Q: The target is a lipid/polyisoprenoid-binding YceI-like domain-containing protein from Bacteroidota.

Target sequence: MKKLLLTALLASSTIVSAQQYLTREARLSFDAGSPLEDIEAFTESGSAVFDASSGKIGVQVLMTSFQFKRALMQEHFNENYVESEKFPKASFKGTYSEGKVTGELSIHGVTKEISVPATLREDNENFVLTTAFDIILAEYNVEIPSAVTDKISKAASIQVQATLKSVGK

Starting minibinder: SYEAEMLYPQNVMTNIEFTQVAGKATDDQWKRYAALDKEFAEIFAKLEATDDPDLRAEYIAQNQELLRQMKAVIEEVRQ

Computed backbone of the complex, before any changes:
């Protein structure tokens, strides 16, 4: 009966083709500078994953991968501010929908919900993720010395730019 | 193969999940997770370095088991 052959074809075609996109070269930068210290750094070795079928996004970065202008500031950042030996990575896990990413941002062992504007667009078979937003460092238990006049916790400006390529193609 | 190509993104997502709970992890849990992730990276490098289909199948299976164990540590931390 010809329906059995059609059923077998449909059963074998139910193996879901993962619409996964990946980069190992996501660019992340931040600026948390103060009058006392120039705290500005970037990396081009972040990892990002996007599942086009669900809208799920994951981003992670090794804290020691951030490049600073001055090696002493890089050492202070990792040792004293983010404690990268104990908390080696920052990460985001969330969902892209309607011009925003919403999810959990983890820095310095502290996880908090965020919802921020983002662009995630298809470009020549890739997806390009861009976002820029601020965080309050004290909310992640990150304390950076400031001038005596500063009674408000320091903000850090964060930028992410990633071109994600299809997995398996 | 697709299974081999999905290992790295699965590792990334597993590491993201651990990072989300790492503030609650004991020193023992953290060290066990880090050792598993290090072993994953070593086996993954061996997988990328060989075209022998028998070795590739073995390395894929080892990495899949390491991901399972890493997820088990995550669930232990969540309890």
């Amino acid at each position: 009966m010809k329906k059995l052959l059609l059923t077998a074809l449909l059963a074998s075609s139910t193996i879901v083709s993962a619409q996964q996109y990946l980069t190992r070269e996501a660019r992340l930068s931040f600026d948390a500078g103060s009058p006392l210290e120039d705290i500005e750094a970037f990396t081009e070795s972040g990892s990002a994953v996007f599942d086009a079928s669900s809208g799920k996004i994951g981003v992670q970065v090794l804290m020691t991968s951030f490049q600073f202008k001055r090696a002493l500031m890089q050492e202070h950042f990792n040792e004293n501010y983010v404690e990268s030996e104990k908390f080696p990575k920052a990460s985001f896990k969330g969902t892209y929908s309607e011009g925003k990413v919403t999810g959990e941002l983890s820095i310095h062992g502290v996880t908090k919900e965020i919802s921020v504007p983002a662009t995630l667009r298809e470009d020549n078979e890739n997806f390009v993720l861009t976002t820029a937003f601020d965080i309050i460092l004290a909310e992640y238990n990150v304390e950076i010395p400031s001038a005596v006049t500063d009674k408000i916790s320091k903000a850090a400006s964060i930028q992410v730019q990633a071109t994600l390529k299809s997995v398996g193609k | 193969s697709y299974e081999a190509e999905m290992l790295y993104p699965q590792n990334v997502m597993t590491n993201i999940e651990f990072t989300q709970v790492a503030g609650k992890a004991t020193d023992d849990q953290w060290k066990r997770y880090a050792a598993l992730d290090k072993e994953f990276a070593e086996i993954f490098a061996k997988l990328e370095a060989t075209d022998d289909p028998d070795l590739r199948a073995e390395y894929i299976a080892q990495n899949q088991e390491l991901l399972r164990q890493m997820k088990a540590v995550i669930e232990e931390v969540r309890q």

A: All structures and binding changes here are computed, not measured.

Q: Does Y8F with F44Y cost any binding?

A: Yes, predicted binding falls, so the starting design stays the parent. On the binder's first helix, Phe8 still touches the target's Leu22 and Arg24 but lacks the hydroxyl that bonded to Ser47. On the second helix, Tyr44 gains a hydrogen bond to the target's Arg24. Either mutation could be responsible.

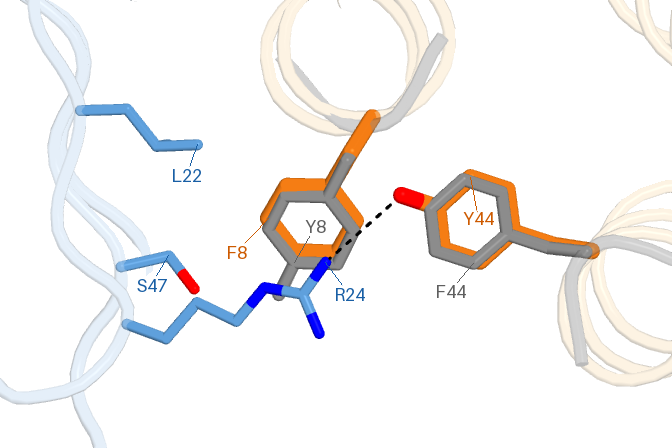
Y8F and F44Y near the target's Leu22, Arg24 and Ser47, with old side chains gray, new ones orange and target residues blue. Dashes in these pictures mark polar contacts in a single prediction; the text goes by what most predictions agree on, which may be fewer bonds.

Q: Is binding impaired by N15H with D37H?

A: Yes, severely in the prediction, and the complex cannot be modelled reliably. The parent's Asn15 only grazes the target, but its second-helix Asp37 forms a salt bridge with the target's Lys89. Losing that negative charge may matter.

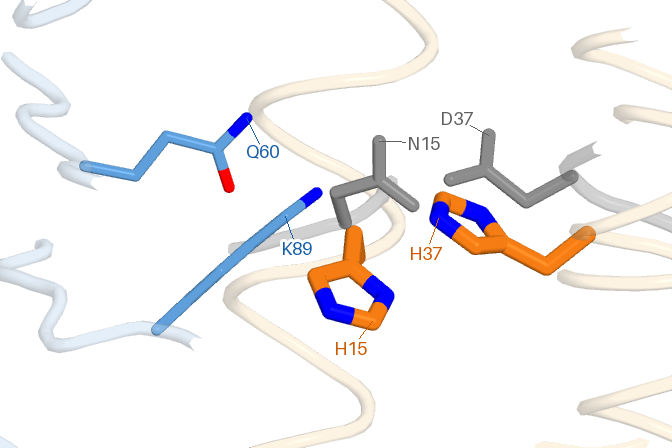
N15H and D37H beside the target's Gln60 and Lys89.

Q: Does D37Y with E48G hold the target more firmly than the parent?

A: No, far less firmly, the prediction says, with no dependable pose. The acid facing the target's Lys89 is again gone. The binder's Glu48 only brushes the target's Arg24, though glycine could weaken the second helix.

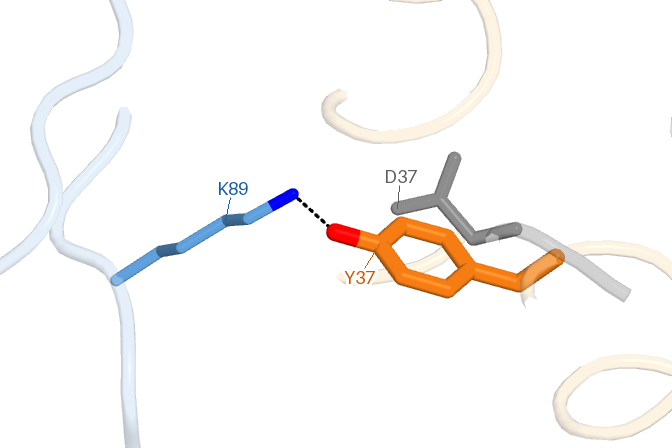
D37Y near the target's Lys89.

Q: What do T19V and N63L do to affinity?

A: They reduce predicted affinity. Like threonine, the binder's Val19 touches the target's Lys89 and Ser91, but a purely nonpolar group may suit these polar neighbors less. Position 63, on the third helix, has no lasting target contact either way.

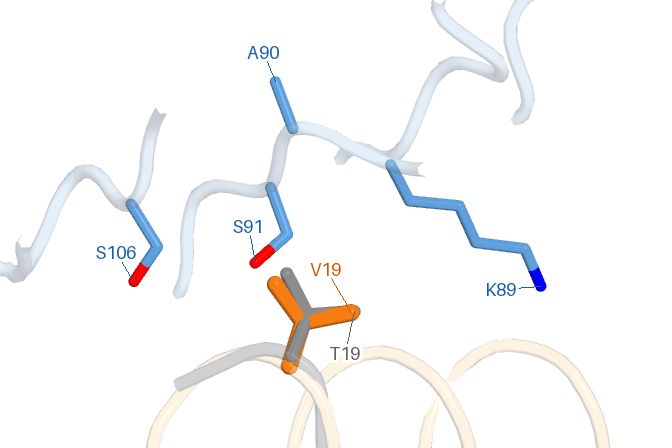
T19V with the target's Lys89, Ala90, Ser91 and Ser106.

Q: Is there a cost to Y2W with I16M?

A: Yes, a large predicted loss, and the binder's placement becomes uncertain. The parent's Tyr2 makes no steady contact, whereas its Ile16 nestles against the target's Gly58, Val59, Gln60, Ser91 and Lys93. Flexible methionine may fit there poorly.

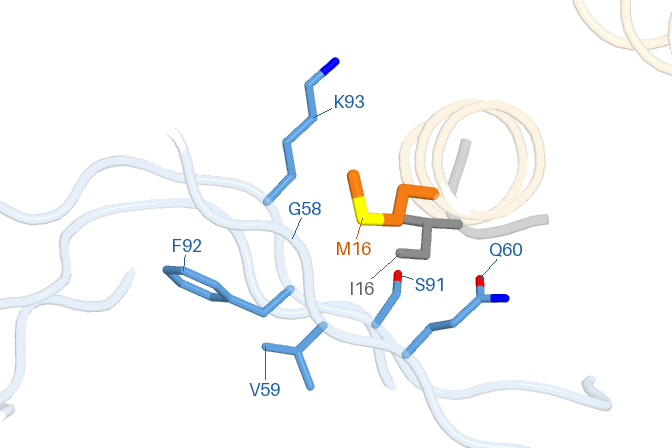
I16M among the target's Gly58, Val59, Gln60, Ser91 and Lys93.

Q: Do E5D and Q20E impair binding?

A: Yes, predicted binding drops sharply, leaving no trustworthy pose. The parent's Glu5 hydrogen-bonds to the backbone of the target's Gly168, and its Gln20 to the target's Ser91 and Ser106. Glutamate cannot donate hydrogen bonds as glutamine does, and would bring negative charge near the target's Glu104.

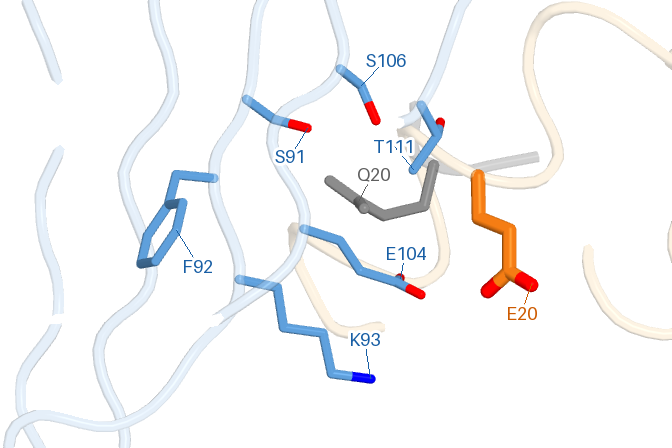
Q20E laid onto the parent's pose, near the target's Ser91, Glu104, Ser106 and Thr111.

Q: Is the target bound more firmly with E5D and P9L?

A: Yes, in the prediction, and this becomes the parent. The binder's Asp5 keeps the Gly168 bond, touches the target's Leu22 and Val167, and forms a salt bridge with Arg24. Where proline met only the target's Val49, Leu9 also reaches Gln20 and Leu22, and it may steady the helix. Credit cannot be divided, but Q20E now looks the likelier problem in the previous trial.

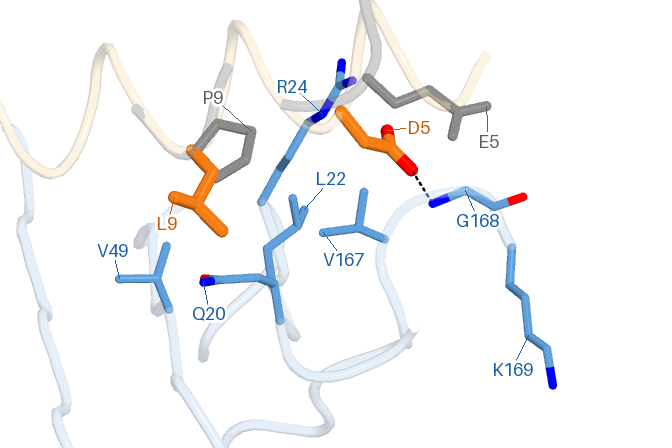
E5D and P9L against the target's Gln20, Leu22, Arg24, Val49, Val167 and Gly168.

Q: How do Y2W and V12L affect affinity?

A: Predicted affinity goes down. The binder's Trp2 touches the target's Val167 and Gly168, as tyrosine does in this parent. Leu12 keeps valine's contacts with the target's Ser47, Val49 and Gln60 and adds Ala48. Crowding is possible, but the contacts do not explain the loss.

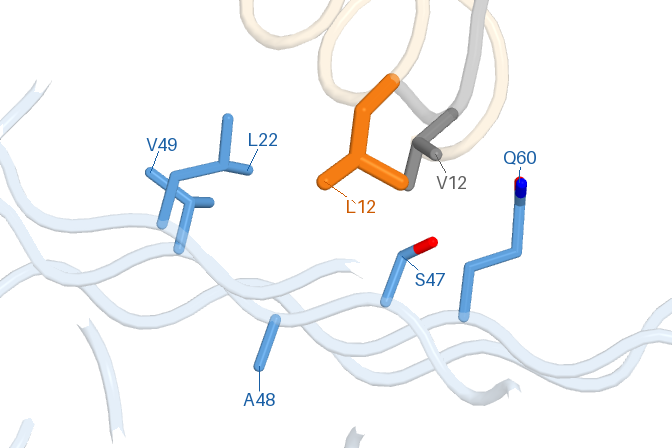
V12L beside the target's Ser47, Ala48, Val49 and Gln60.

Q: Do M6I and I16S cost anything?

A: Yes, a great deal of predicted binding. The binder's Ile6 still meets the target's Val167. Ser16 hydrogen-bonds to the backbone of the target's Phe92 but gives up isoleucine's packing against Gly58, Val59 and Ser91. That bond probably cannot replace a snug hydrophobic fit.

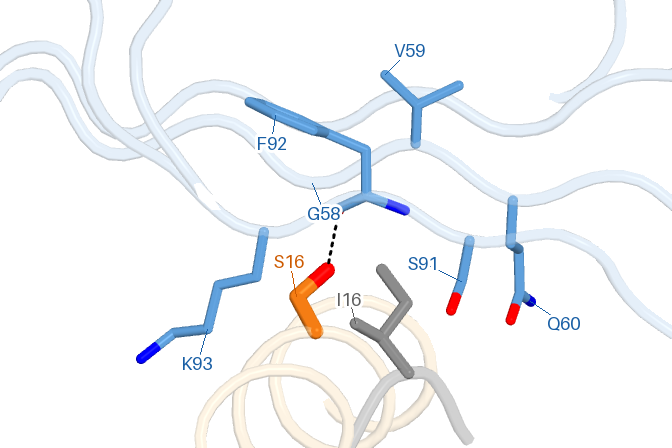
I16S near the target's Gly58, Val59, Ser91, Phe92 and Lys93.

Q: Is binding impaired by T19N with D37E?

A: Not at all; predicted binding improves, making this the parent. Where threonine simply rested on the target's Ser91, the binder's Asn19 hydrogen-bonds to it and to the Lys89 backbone. Glu37 preserves the salt bridge with that lysine. The amide's new bonds plausibly help, although neither mutation is tested alone.

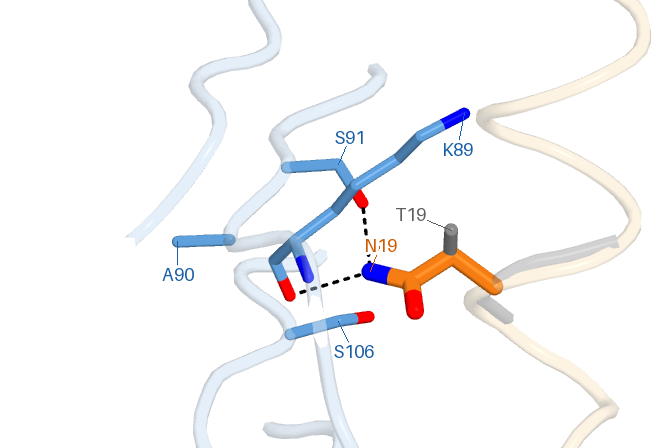
T19N with the target's Lys89, Ala90, Ser91 and Ser106.

Q: Do N19E and F44Y give a firmer hold than the parent?

A: No, the predicted hold is weaker. The binder's Glu19 loses asparagine's hydrogen bonds, and its carboxylate cannot donate to a backbone carbonyl. Tyr44 again bonds to the target's Arg24, and again without a net gain.

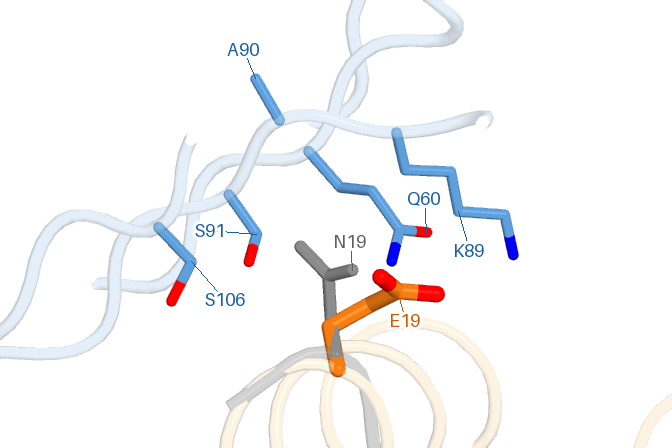
N19E near the target's Gln60, Lys89 and Ser91.

Q: What happens to affinity with Y8W and L9M?

A: Predicted affinity is about the same, and the parent stays. The binder's Trp8 loses the hydrogen bond to the target's Ser47 but extends to Val49, perhaps compensating. Met9 touches the target's Gln20 and Val49, as leucine does.

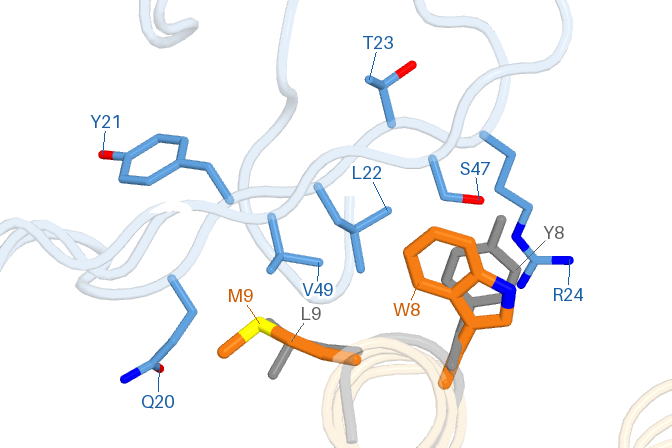
Y8W and L9M against the target's Gln20, Leu22, Arg24, Ser47 and Val49.

Q: Does L9G with V12P cost binding?

A: Yes, heavily, by prediction, and no credible pose emerges. The parent's Leu9 and Val12 both cover the target's Val49. Glycine removes a side chain, and proline in mid-helix probably distorts the main binding surface.

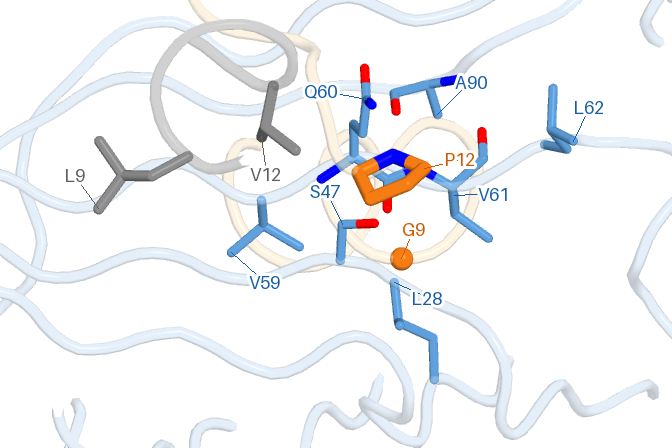
L9G and V12P laid onto the parent's pose, with the target's Ser47, Val59 and Gln60.

Q: Do L9Y and W30R impair binding?

A: No, they enhance predicted binding, and both pass into the new parent. The binder's Tyr9 keeps leucine's contacts with the target's Gln20 and Val49 and reaches Phe50. On the second helix, Arg30 lies against the target's Lys86, which tryptophan only skimmed, despite their like charges. The broad ring seems the likelier benefit, though it is not isolated.

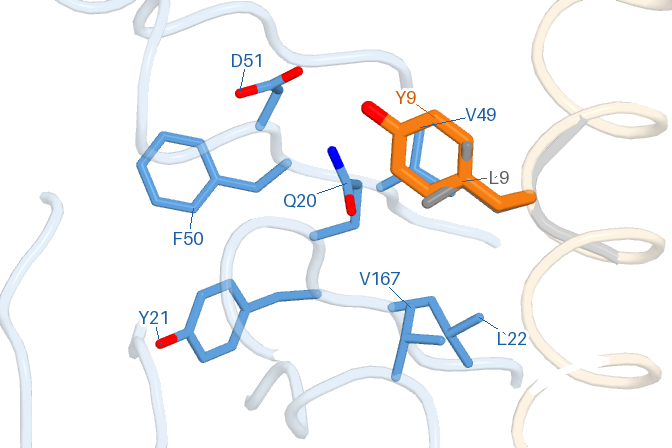
L9Y beside the target's Gln20, Val49 and Phe50.

Q: Is the hold any firmer with N19Q and E37M?

A: No, it is predicted to be much weaker. The binder's Gln19 retains the hydrogen bonds to the target's Lys89 backbone and Ser91, but Met37 forfeits the salt bridge to Lys89. That points to the missing acid, although the longer amide may also shift the helix.

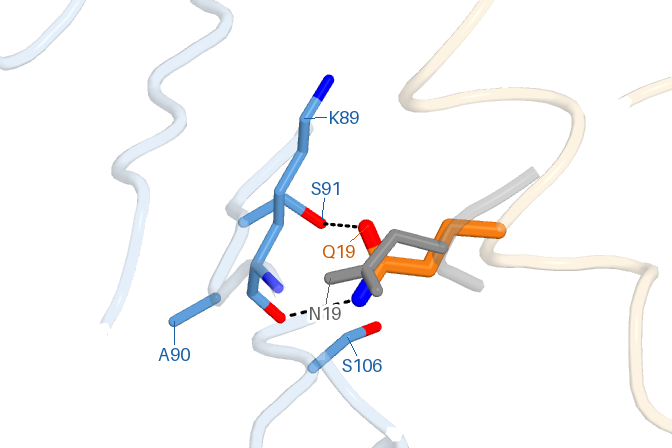
N19Q near the target's Lys89, Ser91 and Ser106.

Q: What do T14V and F44L do to affinity?

A: They leave predicted affinity roughly unchanged, and the parent is kept. The binder's position 14 has no steady target contact before or after. Leu44 loses phenylalanine's contact with the target's Arg24, suggesting that it contributes little.

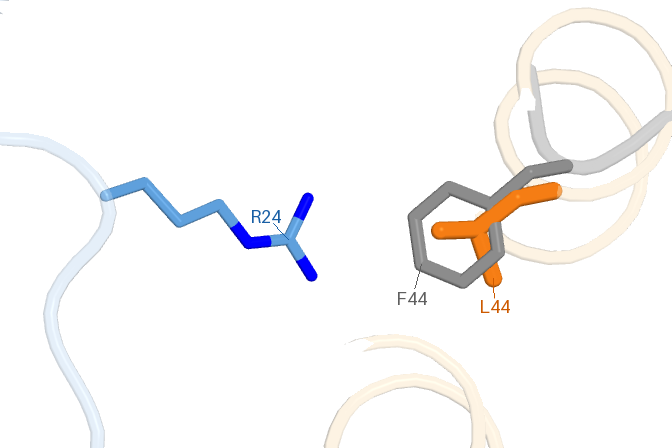
F44L near the target's Arg24.

Q: Is any binding lost with N15H and N19L?

A: Yes, the predicted loss is large. The binder's His15 settles against the target's Lys89, but Leu19 cannot make asparagine's hydrogen bonds to Ser91 and the Lys89 backbone. Their loss is a plausible cause, though N15H appears in an earlier steep decline too.

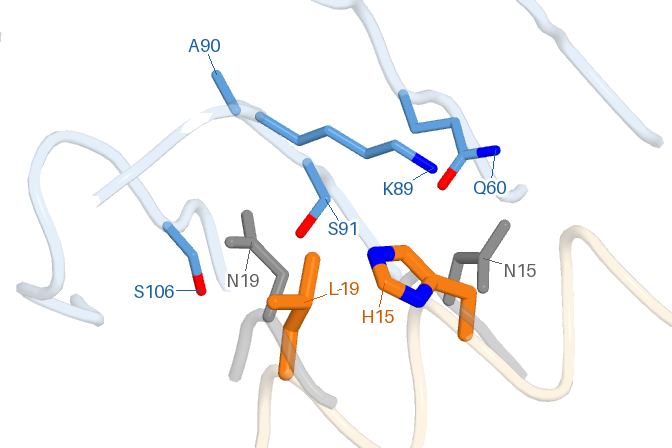
N15H and N19L with the target's Gln60, Lys89 and Ser91.

Q: Which design is best overall?

A: The last parent, which differs from the start by E5D, P9Y, T19N, W30R and D37E. It has a confidently modelled interface and far better predicted binding.

Final sequence: SYEADMLYYQNVMTNIEFNQVAGKATDDQRKRYAALEKEFAEIFAKLEATDDPDLRAEYIAQNQELLRQMKAVIEEVRQ

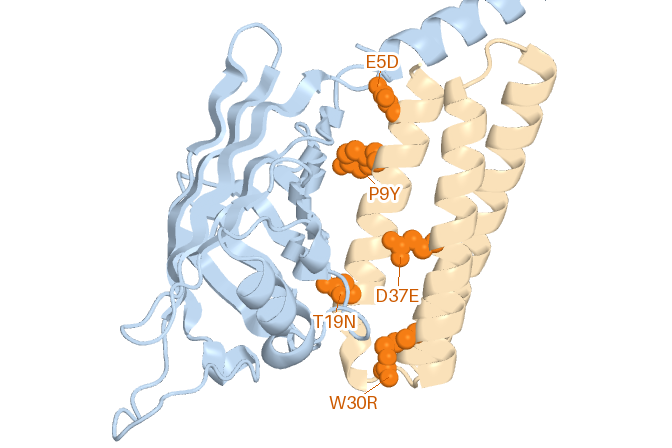
The final complex, with the target pale blue, the binder pale orange and side chains that differ from the start as orange spheres.

Q: What does this target want from a binder?

A: The predictions favor an unbroken first helix lying across the target's strands, with hydrophobic contacts at one end and hydrogen bonds at the other. Because the mutations come in pairs, each preference is an inference.

On the binder, they favor aspartate at 5 by the target's Gly168, tyrosine or tryptophan at 8 by Leu22 and Arg24, and a bulky residue at 9, preferably tyrosine, over Val49. Branched Val12 and Ile16 supply the central packing, with Ile16 against the target's Gly58 and Val59. At the polar end, they favor asparagine at 19 for the target's Ser91 and Lys89 backbone, glutamine at 20, and an acid at 37 to pair with Lys89.

They disfavor glycine or proline at these central helix contacts, replacing Ile16, nonpolar residues at 19, glutamate at 19 or 20, and losing the charge at 37. Extra contacts alone are no guide: variants with Leu12 or Tyr44 gain some and are still predicted to bind less well.